The target was a pentapeptide repeat-containing protein from a Nitrospinota bacterium.

Target sequence: MNMTREKLEQLIEEAAQKGEPLSLEGEDLSWADLSGCDLTDANLRGASLVRANLSGADLSGADLREADFRNADLEGAVLRDALLSDADVAGASFREADLVGADMEGVNFDEAIVEDAQFL

Starting minibinder sequence: MTKREEAIEIAKKAIKILERGEDENGEVLEALKKIKKVLEEEGLHSIIDYLFYLYEYIQKHKREYGDEPPTEAQELLKLLKQILEYLER

Computed backbone of the complex, before any changes:
């Protein structure tokens, strides 16, 4: 079941109120609108983000290991110090994204759009 | 000179060659190979793989685009500049 924007915003607020990192581990977030969301330190390990809109989202420190980003929009997203090991980014756009400090082991950017991305 | 200092000098040379568009002798490839050895010690394997992907893409498509270099040529140059800044820290 795809996550609605309203439900996502509720979960983000609830995690912040509890002082706990948001966990969406393994969730199906395909096609979800996560644009501009504060997902700092969130656990998205193994989540499906296929065709999700993450443009402008703050994913700093997020756990994105093994996440599926195929065809996702991460334009302008902030992924500083995120864990991206073994994420699938085929067709994703990282245009103008900030990846400084991210752990990208096992990520293949060959089929991604990375124009103006900051890797280092 | 340390390996890091050598990589800095090699990155500067590769950037100059790419900006001129005159890499007829494979000097950029040789520079990338030396930069690779340093970046492997830093654990930056995905960045290395992408760096070589961009270089190979440009070589394969050089004649297909006629007078206009592919976007990948600008991305290669930008990535080398990021590597240079990283090494100079």
């Amino acid at each position: 079941m795809n996550m609605t924007r309203e439900k996502l915003e509720q979960l983000i607020e609830e995690a912040a109120q509890k002082g706990e990192p948001l966990s969406l581990e393994g969730e199906d977030l395909s096609w979800a609108d996560l644009s501009g969301c504060d997902l700092t330190d969130a656990n998205l390990r193994g989540a499906s983000l296929v065709r999700a809109n993450l443009s402008g989202a703050d994913l700093s420190g997020a756990d994105l290991r093994e996440a599926d980003f195929r065809n996702a929009d991460l334009e302008g997203a902030v992924l500083r110090d995120a864990l991206l090991s073994d994420a699938d980014v085929a067709g994703a756009s990282f245009r103008e994204a900030d990846l400084v400090g991210a752990d990208m082991e096992g990520v293949n950017f060959d089929e991604a759009i990375v124009e103006d991305a900051q890797f280092l | 000179m340390t390996k890091r200092e050598e990589a800095i000098e090699i990155a500067k040379k590769a950037i100059k060659i790419l900006e001129r568009g005159e890499d007829e002798n494979g000097e950029v490839l040789e520079a990338l190979k030396k930069i690779k050895k340093v970046l492997e010690e830093e654990g930056l394997h995905s960045i290395i793989d992408y760096l070589f992907y961009l270089y190979e893409y440009i070589q394969k498509h050089k004649r297909e685009y006629g007078d206009e270099p592919p976007t990948e040529a600008q991305e290669l140059l930008k990535l080398l500049k990021q590597i240079l800044e990283y090494l100079e820290r």

All structures and effects on binding were computed predictions, not measurements.

## Design 1: position 50

With leucine in place of Tyr50, the binder was predicted to bind more readily, and this design became the parent for further swaps. On binder helix 3, tyrosine had rested against target Phe109 and Val114, whereas leucine met target Phe119. The smaller, wholly nonpolar side chain may have fitted this hydrophobic patch better.

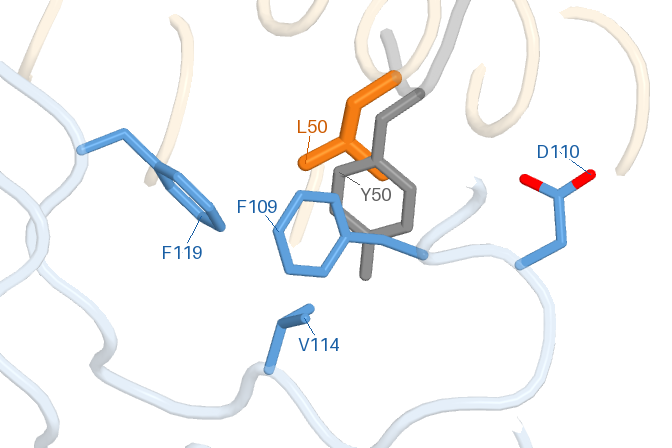
Leucine (orange) in place of binder Tyr50 (gray), with target Phe109, Val114 and Phe119 (blue). Only one of the repeated predictions is pictured each time, with dashes for its possible hydrogen bonds; only those that persist from model to model count as bonds in the text.

## Design 2: position 82

Predicted binding with tyrosine in place of Gln82 fell far behind that of the parent, which was retained. From binder helix 4, glutamine had hydrogen-bonded to the target backbone at Ala117, Phe119 and Leu120 and lain against Gln118. The variant could not be placed reliably, probably because a bulky phenol cannot reproduce the donor and acceptor geometry of an amide.

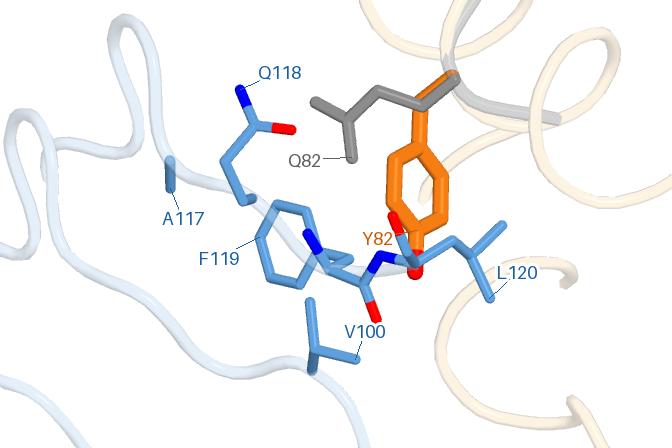
Tyrosine in place of binder Gln82, overlaid on the parent's pose beside target Ala117 to Leu120.

## Design 3: position 46

Asparagine in place of Ser46 moved predicted binding downward and was dropped. Both residues touched target Met104 from binder helix 3, but only serine hydrogen-bonded to its backbone. The larger amide may have been awkward to accommodate so near the target's main chain.

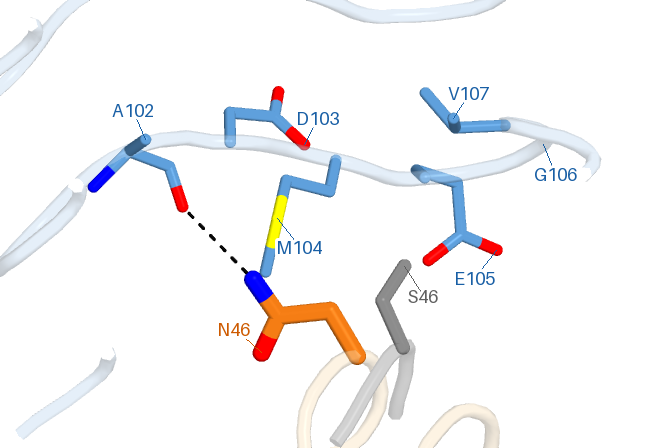
Asparagine in place of binder Ser46, with target Ala102 to Val107.

## Design 4: position 78

The design with phenylalanine in place of Lys78 roughly tied with the parent on predicted affinity and was not adopted. A salt bridge from binder helix 4 to target Asp116 gave way to ring contacts with Asp116 and Gln118. Binder Glu75 also gained contact with target Val114 and hydrogen bonds to the backbone of Val114 and Glu115. Either these gains offset the loss, or the salt bridge had contributed little.

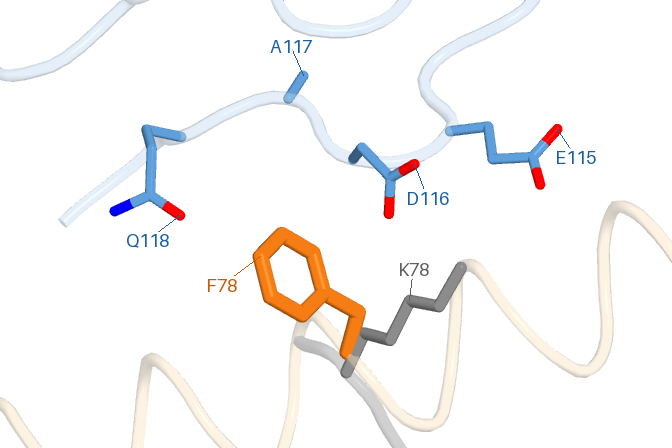
Phenylalanine in place of binder Lys78, with target Glu115 to Gln118.

## Design 5: position 47

Given glutamate in place of Ile47, the binder was expected to bind far less readily, and the swap was discarded. Isoleucine on helix 3 had nestled against target Phe119 and Leu120, while the variant had no dependable binding arrangement. The cost of burying a carboxylate among nonpolar side chains was the likely cause.

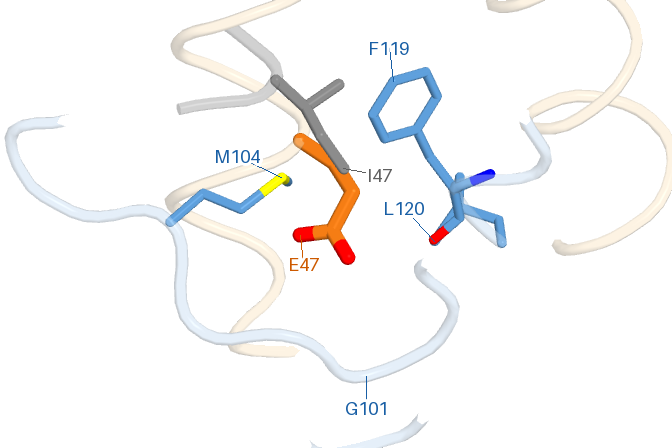
Glutamate in place of binder Ile47, with target Met104, Phe119 and Leu120.

## Design 6: position 46

Modelled binding with arginine in place of Ser46 trailed far behind that of the parent, which stood. The binder's serine had sat against target Met104 and bonded to its backbone, but the variant's position on the target was uncertain. Together with the asparagine result, this suggested that room here was limited.

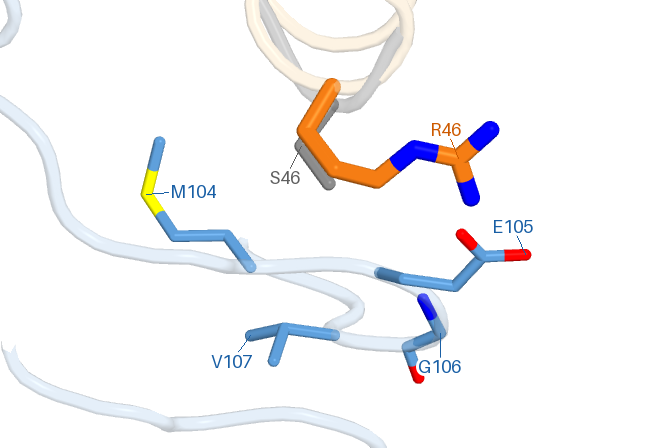
Arginine in place of binder Ser46, with target Met104 to Val107.

## Design 7: positions 44 and 46

Alanine in place of both Leu44 and Ser46 sent predicted binding sharply downward, and neither swap was kept. In the parent, Leu44 reached target Leu120 from a binder loop, and Ser46 bonded to the backbone of target Met104. Alanine offers neither leucine's reach nor serine's hydroxyl, but the complex was not modelled reliably and the two effects could not be separated.

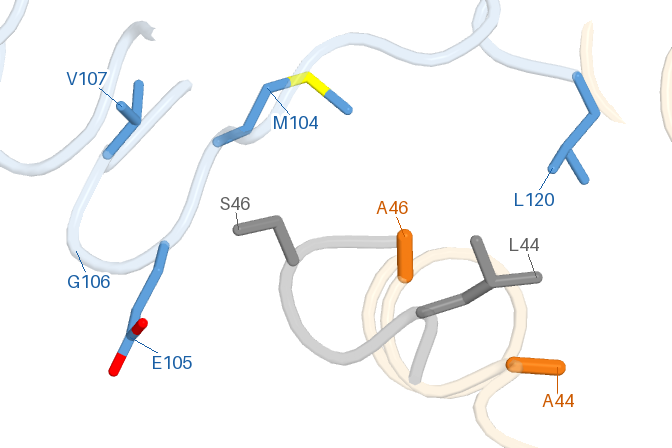
Alanine in place of binder Leu44 and Ser46, overlaid on the parent's pose beside target Met104 and Leu120.

## Design 8: positions 75 and 78

The design with tyrosine in place of Glu75 and asparagine in place of Lys78 beat the parent on predicted affinity and replaced it. On binder helix 4, glutamate had touched target Glu115, whereas tyrosine spread across Ile113, Val114 and Glu115. Binder Asn78 made no lasting contact, giving up the salt bridge, and binder Tyr53 lost contact with target Asp110. Exchanging an acid for a broad ring beside an acidic residue plausibly helped, although neither swap was tested alone.

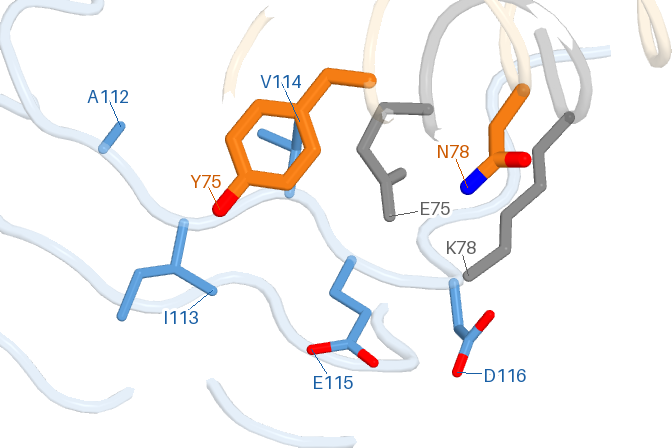
Tyrosine in place of binder Glu75 and asparagine in place of Lys78, with target Ile113 to Asp116.

## Design 9: position 49

With glutamate in place of Asp49, the binder was predicted to engage the target more readily, and the swap was carried forward. Aspartate on helix 3 had only grazed target Glu105. Glutamate lay against it and hydrogen-bonded to the backbone of target Gly106, while binder Ser46 gained a bond to the Glu105 backbone. The reach of an extra methylene apparently outweighed the closeness of two negative charges.

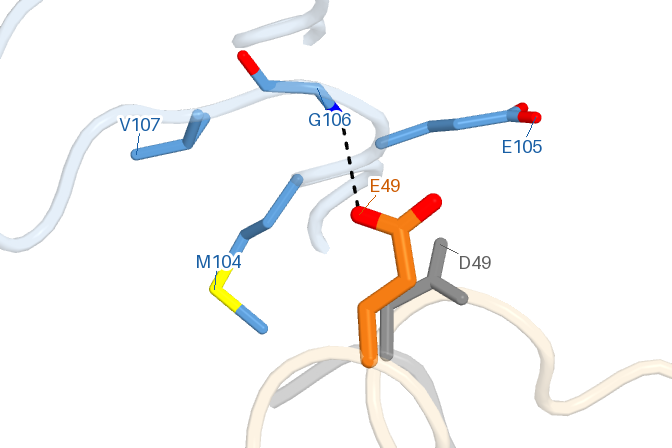
Glutamate in place of binder Asp49, with target Glu105 and Gly106.

## Design 10: position 53

Computed binding with isoleucine in place of Tyr53 fell short of the parent's, so tyrosine stayed. Its ring on binder helix 3 had leaned on target Phe109, whereas isoleucine merely skimmed Val107 to Asp110. Binder Tyr57 gained contact with target Asp110, and the charge of binder Glu49 no longer lay close to target Glu105, but neither change seemed to repay the lost aromatic packing.

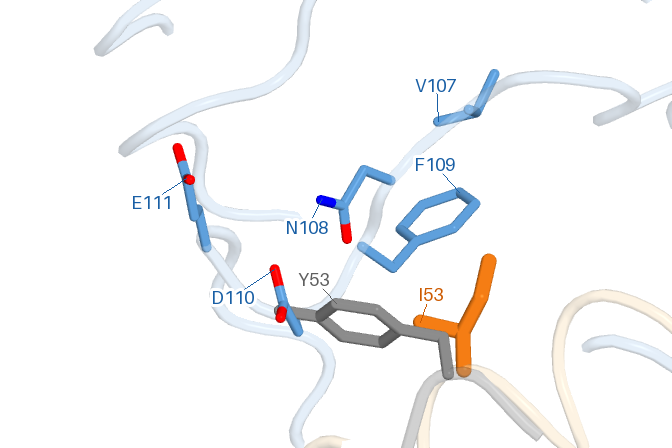
Isoleucine in place of binder Tyr53, with target Val107 to Glu111.

## Design 11: positions 46 and 75

Glycine in place of Ser46 and tryptophan in place of Tyr75 moved predicted binding upward, giving a new parent. Glycine gave up serine's hydrogen bonds to target Asp103 and the backbone of Met104 and Glu105, while tryptophan covered the same target residues as tyrosine. Binder Ile47 gained contact with target Met104, and binder Tyr53 met target Asp110 and bonded to the Glu111 backbone, although binder Glu49 no longer rested on target Glu105. Glycine may have let helix 3 settle closer, or the larger ring may have packed better; their contributions were not isolated.

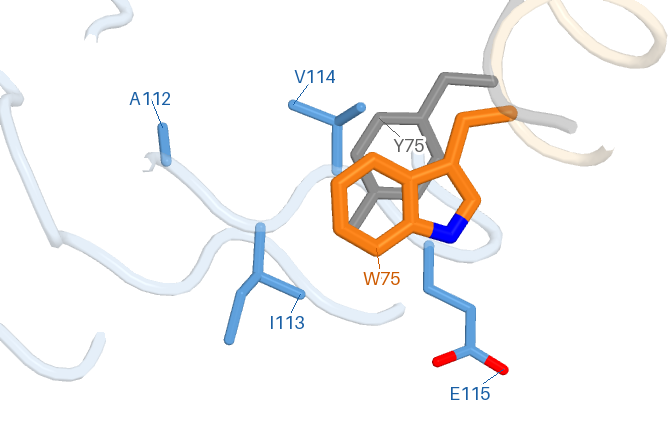
Tryptophan in place of binder Tyr75, with target Ala112 to Glu115.

## Design 12: positions 45 and 49

The design with asparagine in place of His45 and tyrosine in place of Glu49 lost to the parent on predicted affinity and was set aside. On binder helix 3, asparagine kept histidine's contact with target Glu105 and added a hydrogen bond. The new tyrosine forfeited the bond to target Gly106 and met target Phe109, which lost its contact with binder Tyr53. The two rings may have competed, though either swap could have been responsible.

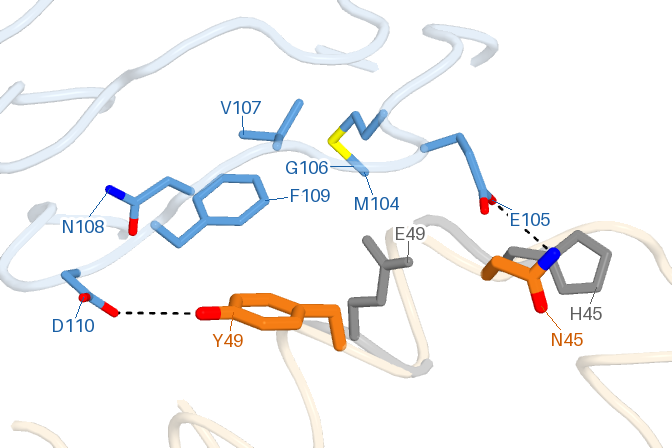
Asparagine in place of binder His45 and tyrosine in place of Glu49, with target Glu105, Gly106 and Phe109.

## Design 13: position 82

Carrying isoleucine in place of Gln82, the binder was predicted to bind far less readily, so glutamine remained. No trustworthy complex emerged, and isoleucine's side chain cannot form the hydrogen bonds that glutamine had made to the target backbone. As with tyrosine, the result pointed to the amide as an anchor.

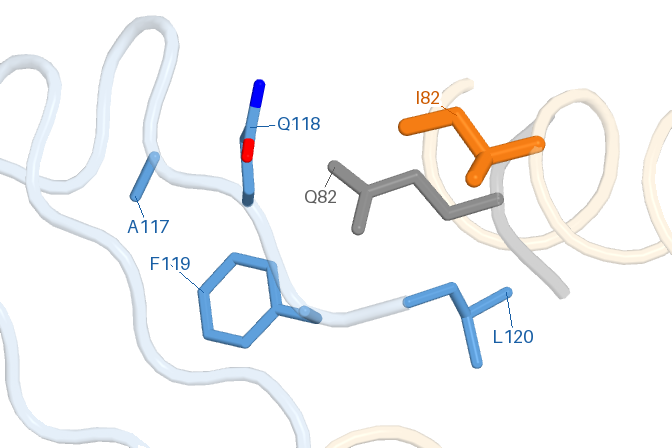
Isoleucine in place of binder Gln82, with target Ala117 to Leu120.

## Design 14: position 44

Predicted binding with phenylalanine in place of Leu44 trailed the parent's, and the swap was dropped. Both side chains reached target Leu120 from the binder loop, but binder Ile47 lost contact with target Met104. The rigid ring may have disturbed the neighbouring packing.

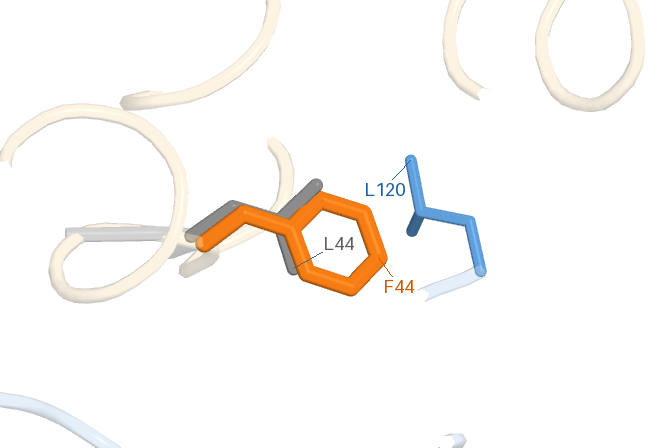
Phenylalanine in place of binder Leu44, with target Leu120.

## Design 15: positions 46 and 49

Phenylalanine in place of Gly46 and valine in place of Glu49 drove computed binding steeply downward and were not kept. Where glycine had made little contact, phenylalanine reached target Met104, Phe109 and Phe119, but valine lost the bond to target Gly106. Binder His45, Ile47 and Tyr53 also parted from target Glu105, Met104 and Asp110, respectively. Bulk at position 46 may have wedged helix 3 away, although valine's share was unknown.

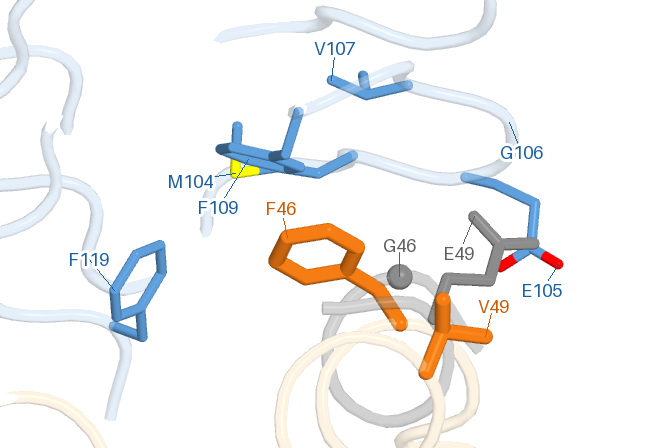
Phenylalanine in place of binder Gly46 and valine in place of Glu49, with target Met104, Gly106, Phe109 and Phe119.

## Design 16: position 57

The design with arginine in place of Tyr57 was about level on predicted affinity with the parent, which was retained. Tyrosine on binder helix 3 had hydrogen-bonded to target Glu111; arginine lay against that residue and bonded to the backbone of target Ala112. One polar contact appeared to substitute for another, with no evident benefit from the positive charge.

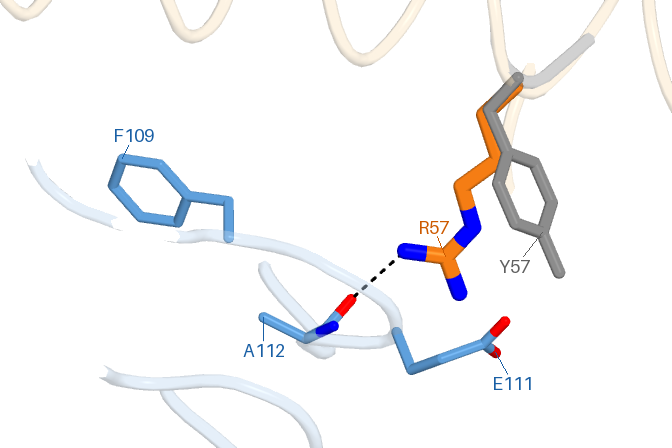
Arginine in place of binder Tyr57, with target Phe109, Glu111 and Ala112.

## Design 17: position 49

With proline in place of Glu49, the binder was expected to bind much less readily, and the swap was rejected. The bond to target Gly106 disappeared, as did the contact of binder His45 with target Glu105, although binder Leu50 gained contact with target Val114. Proline lacks a backbone amide hydrogen and may also have distorted helix 3.

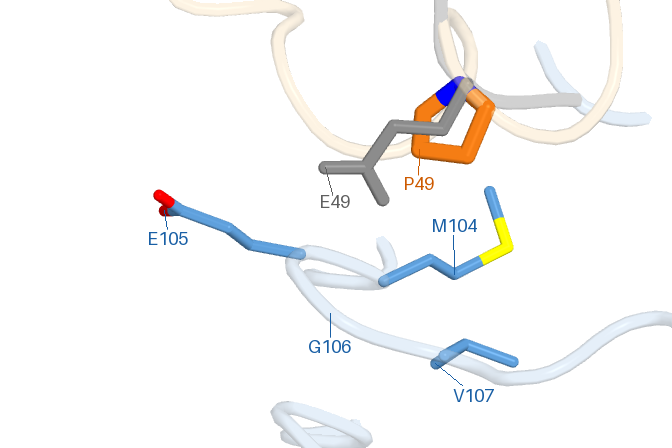
Proline in place of binder Glu49, with target Met104 to Val107.

## The resulting binder

Design 11 was the best overall, with predicted binding far above that of the start and a confidently modelled interface. It carried Gly46, Glu49, Leu50, Trp75 and Asn78.

Final sequence: MTKREEAIEIAKKAIKILERGEDENGEVLEALKKIKKVLEEEGLHGIIELLFYLYEYIQKHKREYGDEPPTEAQWLLNLLKQILEYLER

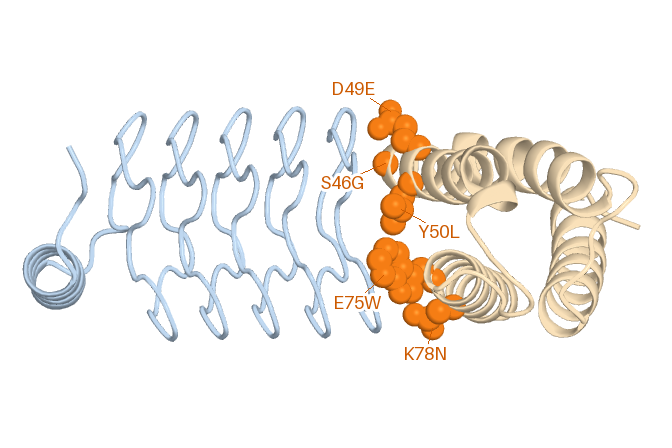
The final complex, with the target in pale blue, the binder in pale orange and side chains that differ from the start as orange spheres.

The predictions favored a binder that covered the nonpolar side chains of the target's loops from Met104 to Leu120 while hydrogen-bonding to their backbone. Aliphatic binder residues Leu44, Ile47 and Leu50 suited the patch formed by target Met104, Phe109, Phe119 and Leu120, supported by binder Leu79, Ile83 and Tyr86, which were never varied. An aromatic ring was preferred at binder position 53, against target Phe109. Paired swaps also supported a ring at position 75, over target Ile113 to Glu115, and glycine at position 46. The target backbone was best engaged by binder Gln82 and Glu49, whereas positions 57 and 78 tolerated change.

In the binder, the predictions argued against replacing Gln82 or Glu49, placing an acid at position 47, enlarging Leu44 to a ring, or adding bulk at position 46. Added contacts did not raise predicted affinity in the designs that gave up the backbone bond made by Glu49.